Researcher: The target is shikimate kinase from Desulfovibrionaceae: MELHMNIFLIGPRACGKTRIGRLLANSLGAEFVDTDHFFVDMVGMEIAPYVERYGWEGFREMETEALASVSTGGRRVIGCGGGIVLRESNRAILASGVAVYLKTAPEVLVHRLQRDPHEAQRPSLTGHSVVDEVASVLSERAALYEGCADIIAPEGEPDDIVKFIKREILLLS

The starting minibinder is: SREAEGRASFASILEVIYGGDPNDEEGVDQLARFFDVLARRNGLPPYEELTDEQFSKSLLDFLAQLL

Modeller: All structures and binding effects here are computed predictions, with no experimental measurement behind them.

Researcher: The first candidate mutates the binder with R2→E, F34→K and E53→W. Only F34, on helix 2, has steady contacts, against target A48, V51, E52 and W56.

Modeller: The modelled interface deteriorates, and the binder has no reliable placement. Lysine probably suits that largely nonpolar patch poorly, though the other mutations may contribute.

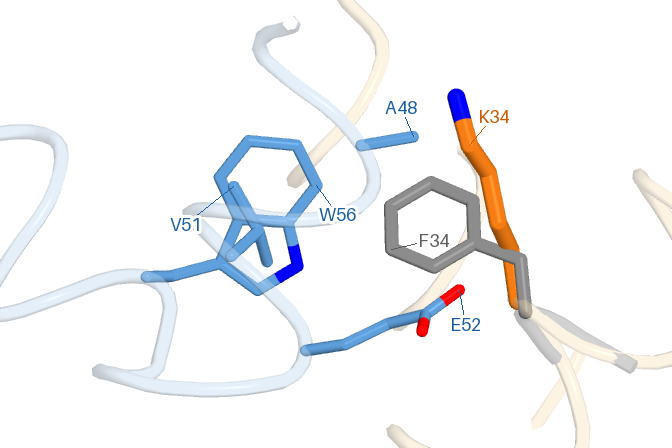
F34→K on the earlier pose, with the old side chain gray, the new orange, and target A48, V51, E52 and W56 blue. The close-ups each come from a single predicted structure, whose polar contacts are dashed; the text goes by what most predictions agree on, which may be fewer bonds.

Researcher: What about R41→L with L59→V? R41 on helix 2 grazes target residues E52 to G55, and L59 on helix 3 meets target V130.

Modeller: This scores below the start, with an uncertain pose. Valine may fall short of V130, or leucine may suit the polar edge poorly.

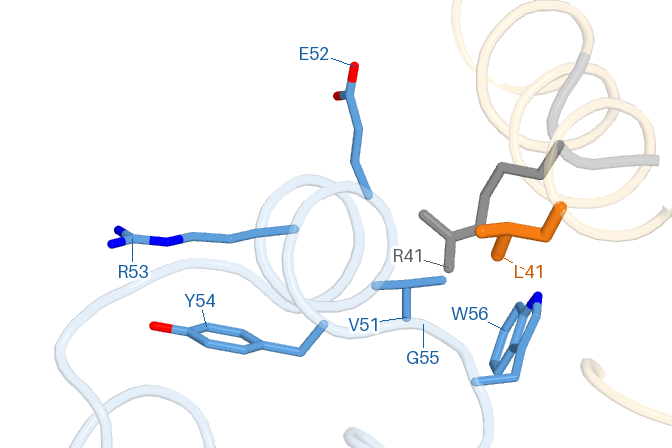
R41→L beside target residues V51 to W56.

Researcher: And E15→W with A64→I? E15 on helix 1 forms a salt bridge with target R115. A64 on helix 3 touches target V137 and makes a backbone hydrogen bond with R141.

Modeller: The predicted effect is negative, and no dependable pose emerges. Losing the charge pair or crowding alanine's space could be responsible.

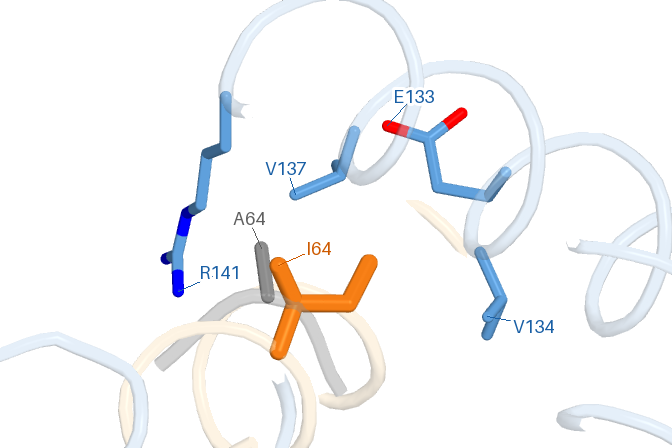
A64→I near target V137 and R141.

Researcher: On helix 3, how do L60→H and L63→Y fare? L60 lies against target E133 and V137, and L63 against V134.

Modeller: They score about level with the start, which stays the best design so far. H60 hydrogen-bonds to target E133 and E140, while Y63 trades V134 for V130 and E133. Gains and losses may cancel.

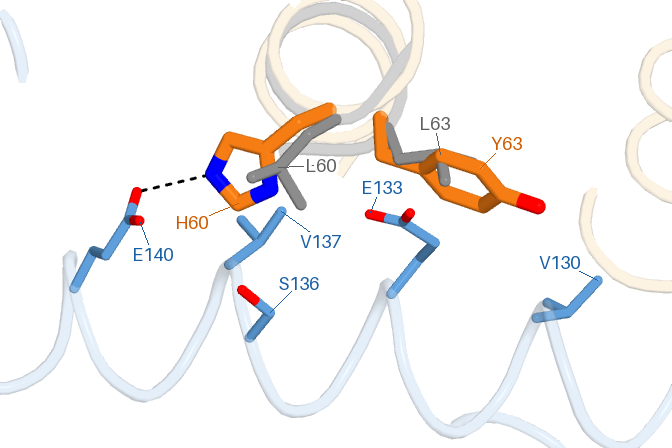
L60→H and L63→Y near target V130, E133 and E140, with the old binder laid onto the new pose.

Researcher: Take S12→W, V16→D and V37→Y. S12 has no steady contact, V16 on helix 1 touches target R112 and L113, and V37 on helix 2 touches E52.

Modeller: The candidate scores below the start and cannot be placed reliably. Aspartate beside a leucine may be costly, as may two added bulky rings.

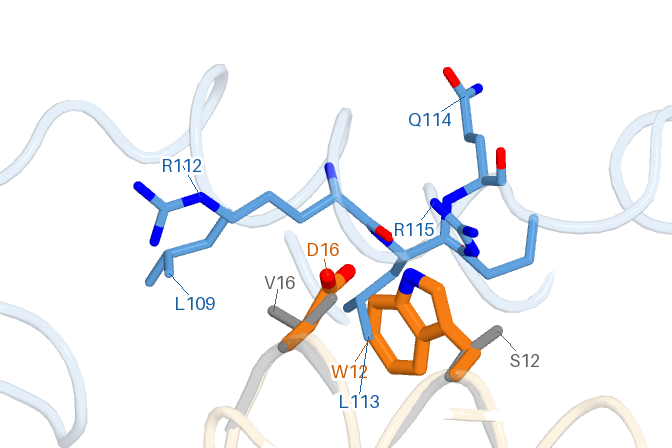
S12→W and V16→D on the earlier pose, near target R112 and L113.

Researcher: What does L63→I do alone, at the contact with target V134?

Modeller: The modelled interface improves greatly, making this the best design so far. I63 keeps V134 and adds target V130 and E133. Binder I17 also reaches V134, and binder Y18 meets target R13. Isoleucine branches closer to the backbone, which may fit this helix surface better than leucine or tyrosine.

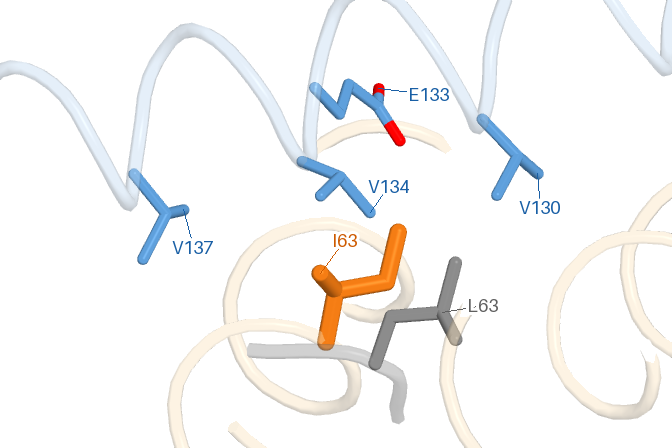
L63→I against target V130, E133, V134 and V137.

Researcher: With I63 carried forward, what about E15→Y? E15 now rests against target L113.

Modeller: The predicted effect is strongly negative, leaving the pose unresolved. Glutamate's charge may matter near the target's arginines, even without a salt bridge.

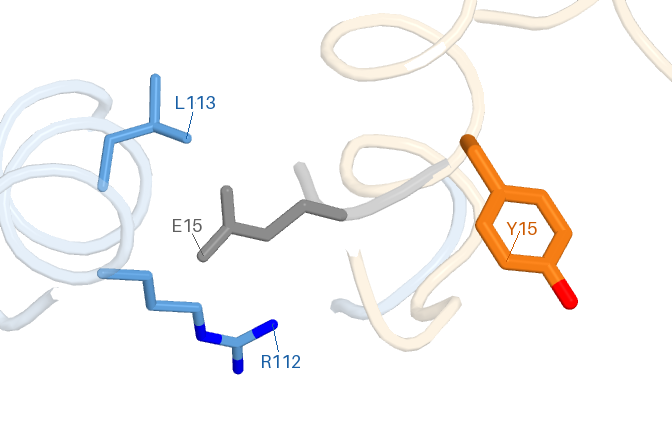
E15→Y on the earlier pose, beside target R112 and L113.

Researcher: And Q65→E on helix 3? Q65 touches target W56 and has backbone and side-chain hydrogen bonds with R60.

Modeller: It scores far below the best design so far. E65 keeps the W56 contact and backbone bond and forms a salt bridge with R60, but the pose shifts. These contacts don't explain the drop.

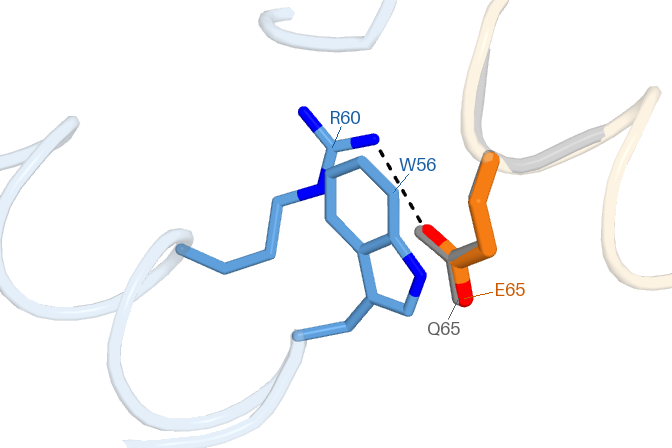
Q65→E beside target W56 and R60.

Researcher: Consider I13→R and Y18→Q on helix 1. I13 contacts target V130, and Y18 contacts target R13.

Modeller: The modelled interface deteriorates sharply, with no trustworthy placement. Both mutations put polar groups where larger nonpolar surfaces sat, so lost packing is plausible.

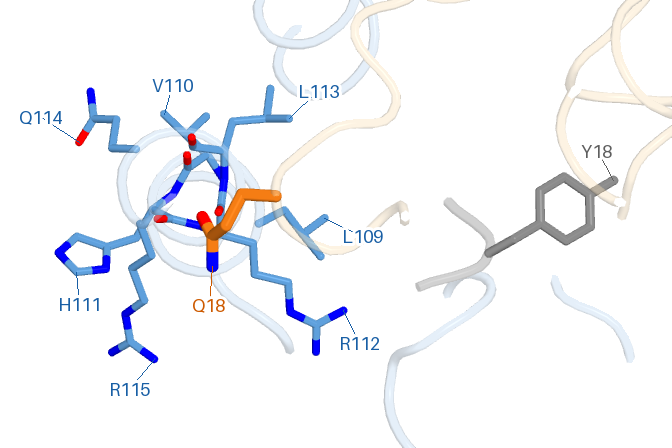
Y18→Q on the earlier pose, with target residues L109 to R115.

Researcher: What about L67→T? This terminal leucine nestles against target V134, V137 and L138, and bonds backbone to backbone with target R13.

Modeller: It scores far below the best design so far, and its contacts are uncertain. Threonine is probably too small and polar for that hydrophobic cluster.

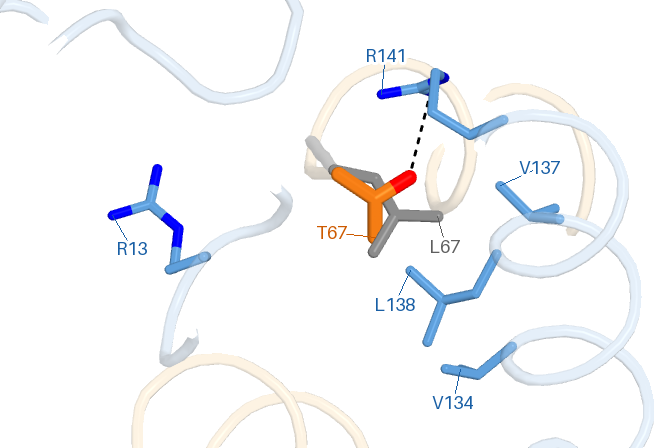
L67→T among target R13, V134, V137 and L138.

Researcher: Suppose helix 1 takes E5→N, I13→L and E15→W. E5 has no steady partner, I13 touches target V130, and E15 touches L113.

Modeller: The predicted effect is very negative, without a settled pose. This fits a poor tolerance for aromatics at position 15, though the other mutations could also matter.

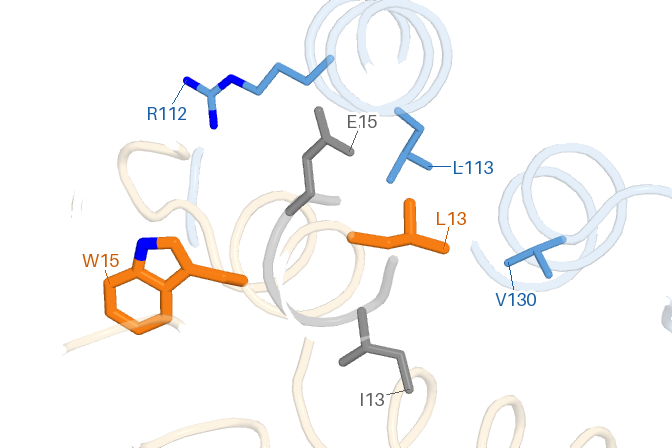
I13→L and E15→W near target R112, L113 and V130.

Researcher: How about I17→M, R41→K and Q65→F? I17 touches target R13 and V134. R41 now meets target Y54 and bonds to the backbone of E52 and R53, while Q65 engages W56 and R60.

Modeller: The modelled interface deteriorates greatly, and the binder's position is unclear. Phenylalanine cannot replace glutamine's side-chain hydrogen bond, which is one possible cause.

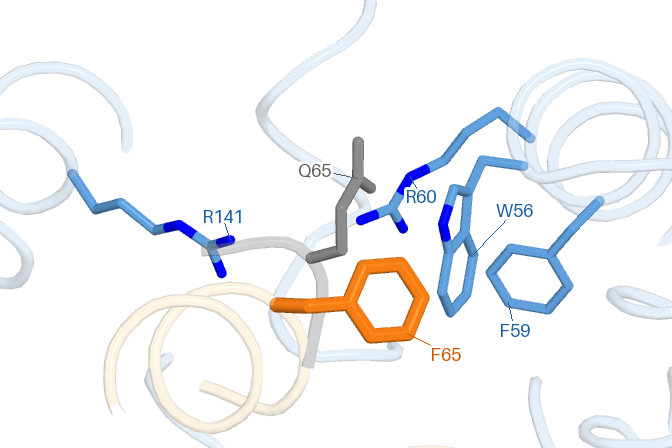
Q65→F near target W56, F59, R60 and R141.

Researcher: And L67→R, replacing the leucine against target V134, V137 and L138?

Modeller: This scores far below the best design so far, with no credible pose. As with threonine, the likely problem is polarity where a hydrophobic side chain fits, and nearby target arginines may add repulsion.

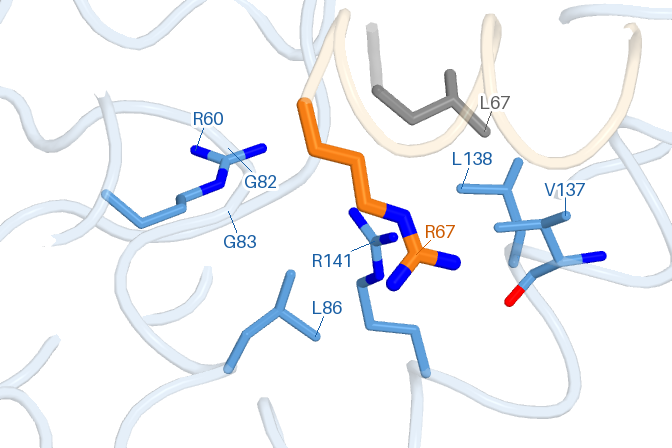
L67→R on the earlier pose, near target R60, V137, L138 and R141.

Researcher: On helix 2, what follows from F34→M and L38→P? F34 touches target A48, V51, E52 and W56, and L38 touches W56.

Modeller: The predicted effect is strongly positive, and both are carried forward. M34 keeps those contacts except E52, and P38 still meets W56. Binder Q30, V37 and F62 gain target A48, V51 and W56 respectively, while V37 loses E52 and I63 loses V130. Flexible methionine may let the helix settle better, though neither mutation is isolated.

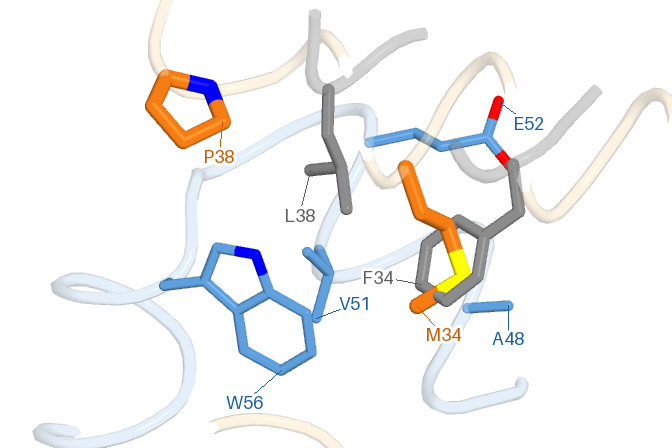
F34→M and L38→P against target A48, V51, E52 and W56.

Researcher: From there, consider P38→L, R41→E and L60→A. P38 touches target W56, R41 meets Y54, G55 and the R53 backbone, and L60 touches E133.

Modeller: The modelled interface improves, giving a new best design so far. L38 and A60 keep those contacts, while E41 lies against target G55 and W56 and hydrogen-bonds to the W56 backbone. Binder M34 adds a backbone bond with W56, V37 moves from V51 to W56, and E15 forms a salt bridge with target R122. Removing proline may steady the helix, but the credit cannot be divided.

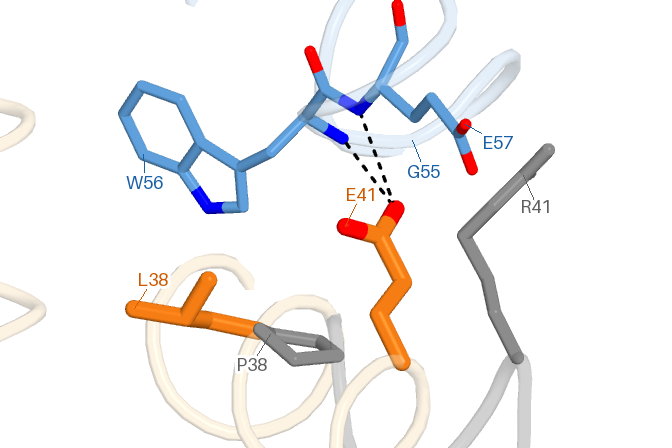
R41→E and P38→L near target G55, W56 and E57, with the old binder laid onto the new pose.

Researcher: What about S12→I and I13→K? Both helix 1 residues now touch target V130.

Modeller: The pair scores far below the best design so far. I12 meets target L125 instead, while K13 stays on V130, where a charged side chain is probably a poor match.

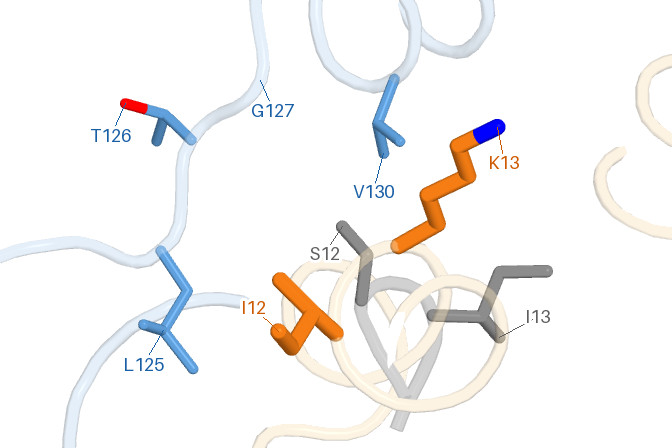
S12→I and I13→K near target L125 and V130.

Researcher: Which design is best overall?

Modeller: The one with F34→M, R41→E, L60→A and L63→I scores far above the start and has a confidently predicted interface: SREAEGRASFASILEVIYGGDPNDEEGVDQLARMFDVLARENGLPPYEELTDEQFSKSLADFIAQLL

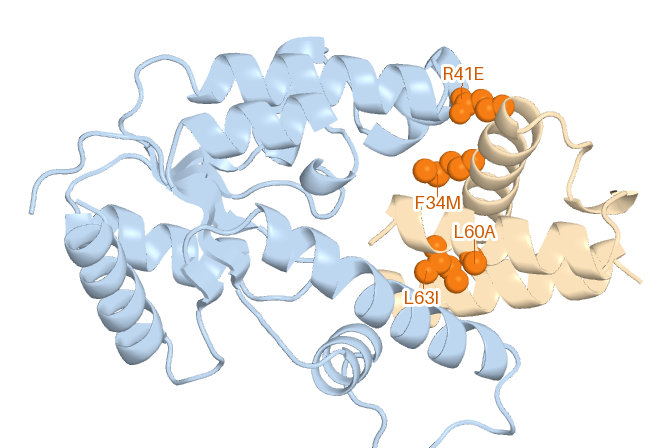
The final complex, with the target pale blue, the binder pale orange and side chains that differ from the start as orange spheres.

Researcher: What does this target want from a binder?

Modeller: The predictions favor nonpolar coverage of two patches. The target helix from V130 to L138 takes binder I13, I17, I63 and L67, with the clearest evidence for isoleucine at 63 and leucine at 67. Target W56 takes binder M34, V37, L38, F62 and L66.

Around these patches, they favor neutral Q65 bonding to target R60, acidic E15 near target arginines, and backbone bonds from the binder's tail to target R13 and R141. Binder M34, E41 and A60 have support only in combinations.

They disfavor polar or charged residues at binder position 67, aromatics at 15 and glutamate at 65. With less certainty, they also disfavor charges at 13, 16 and 34.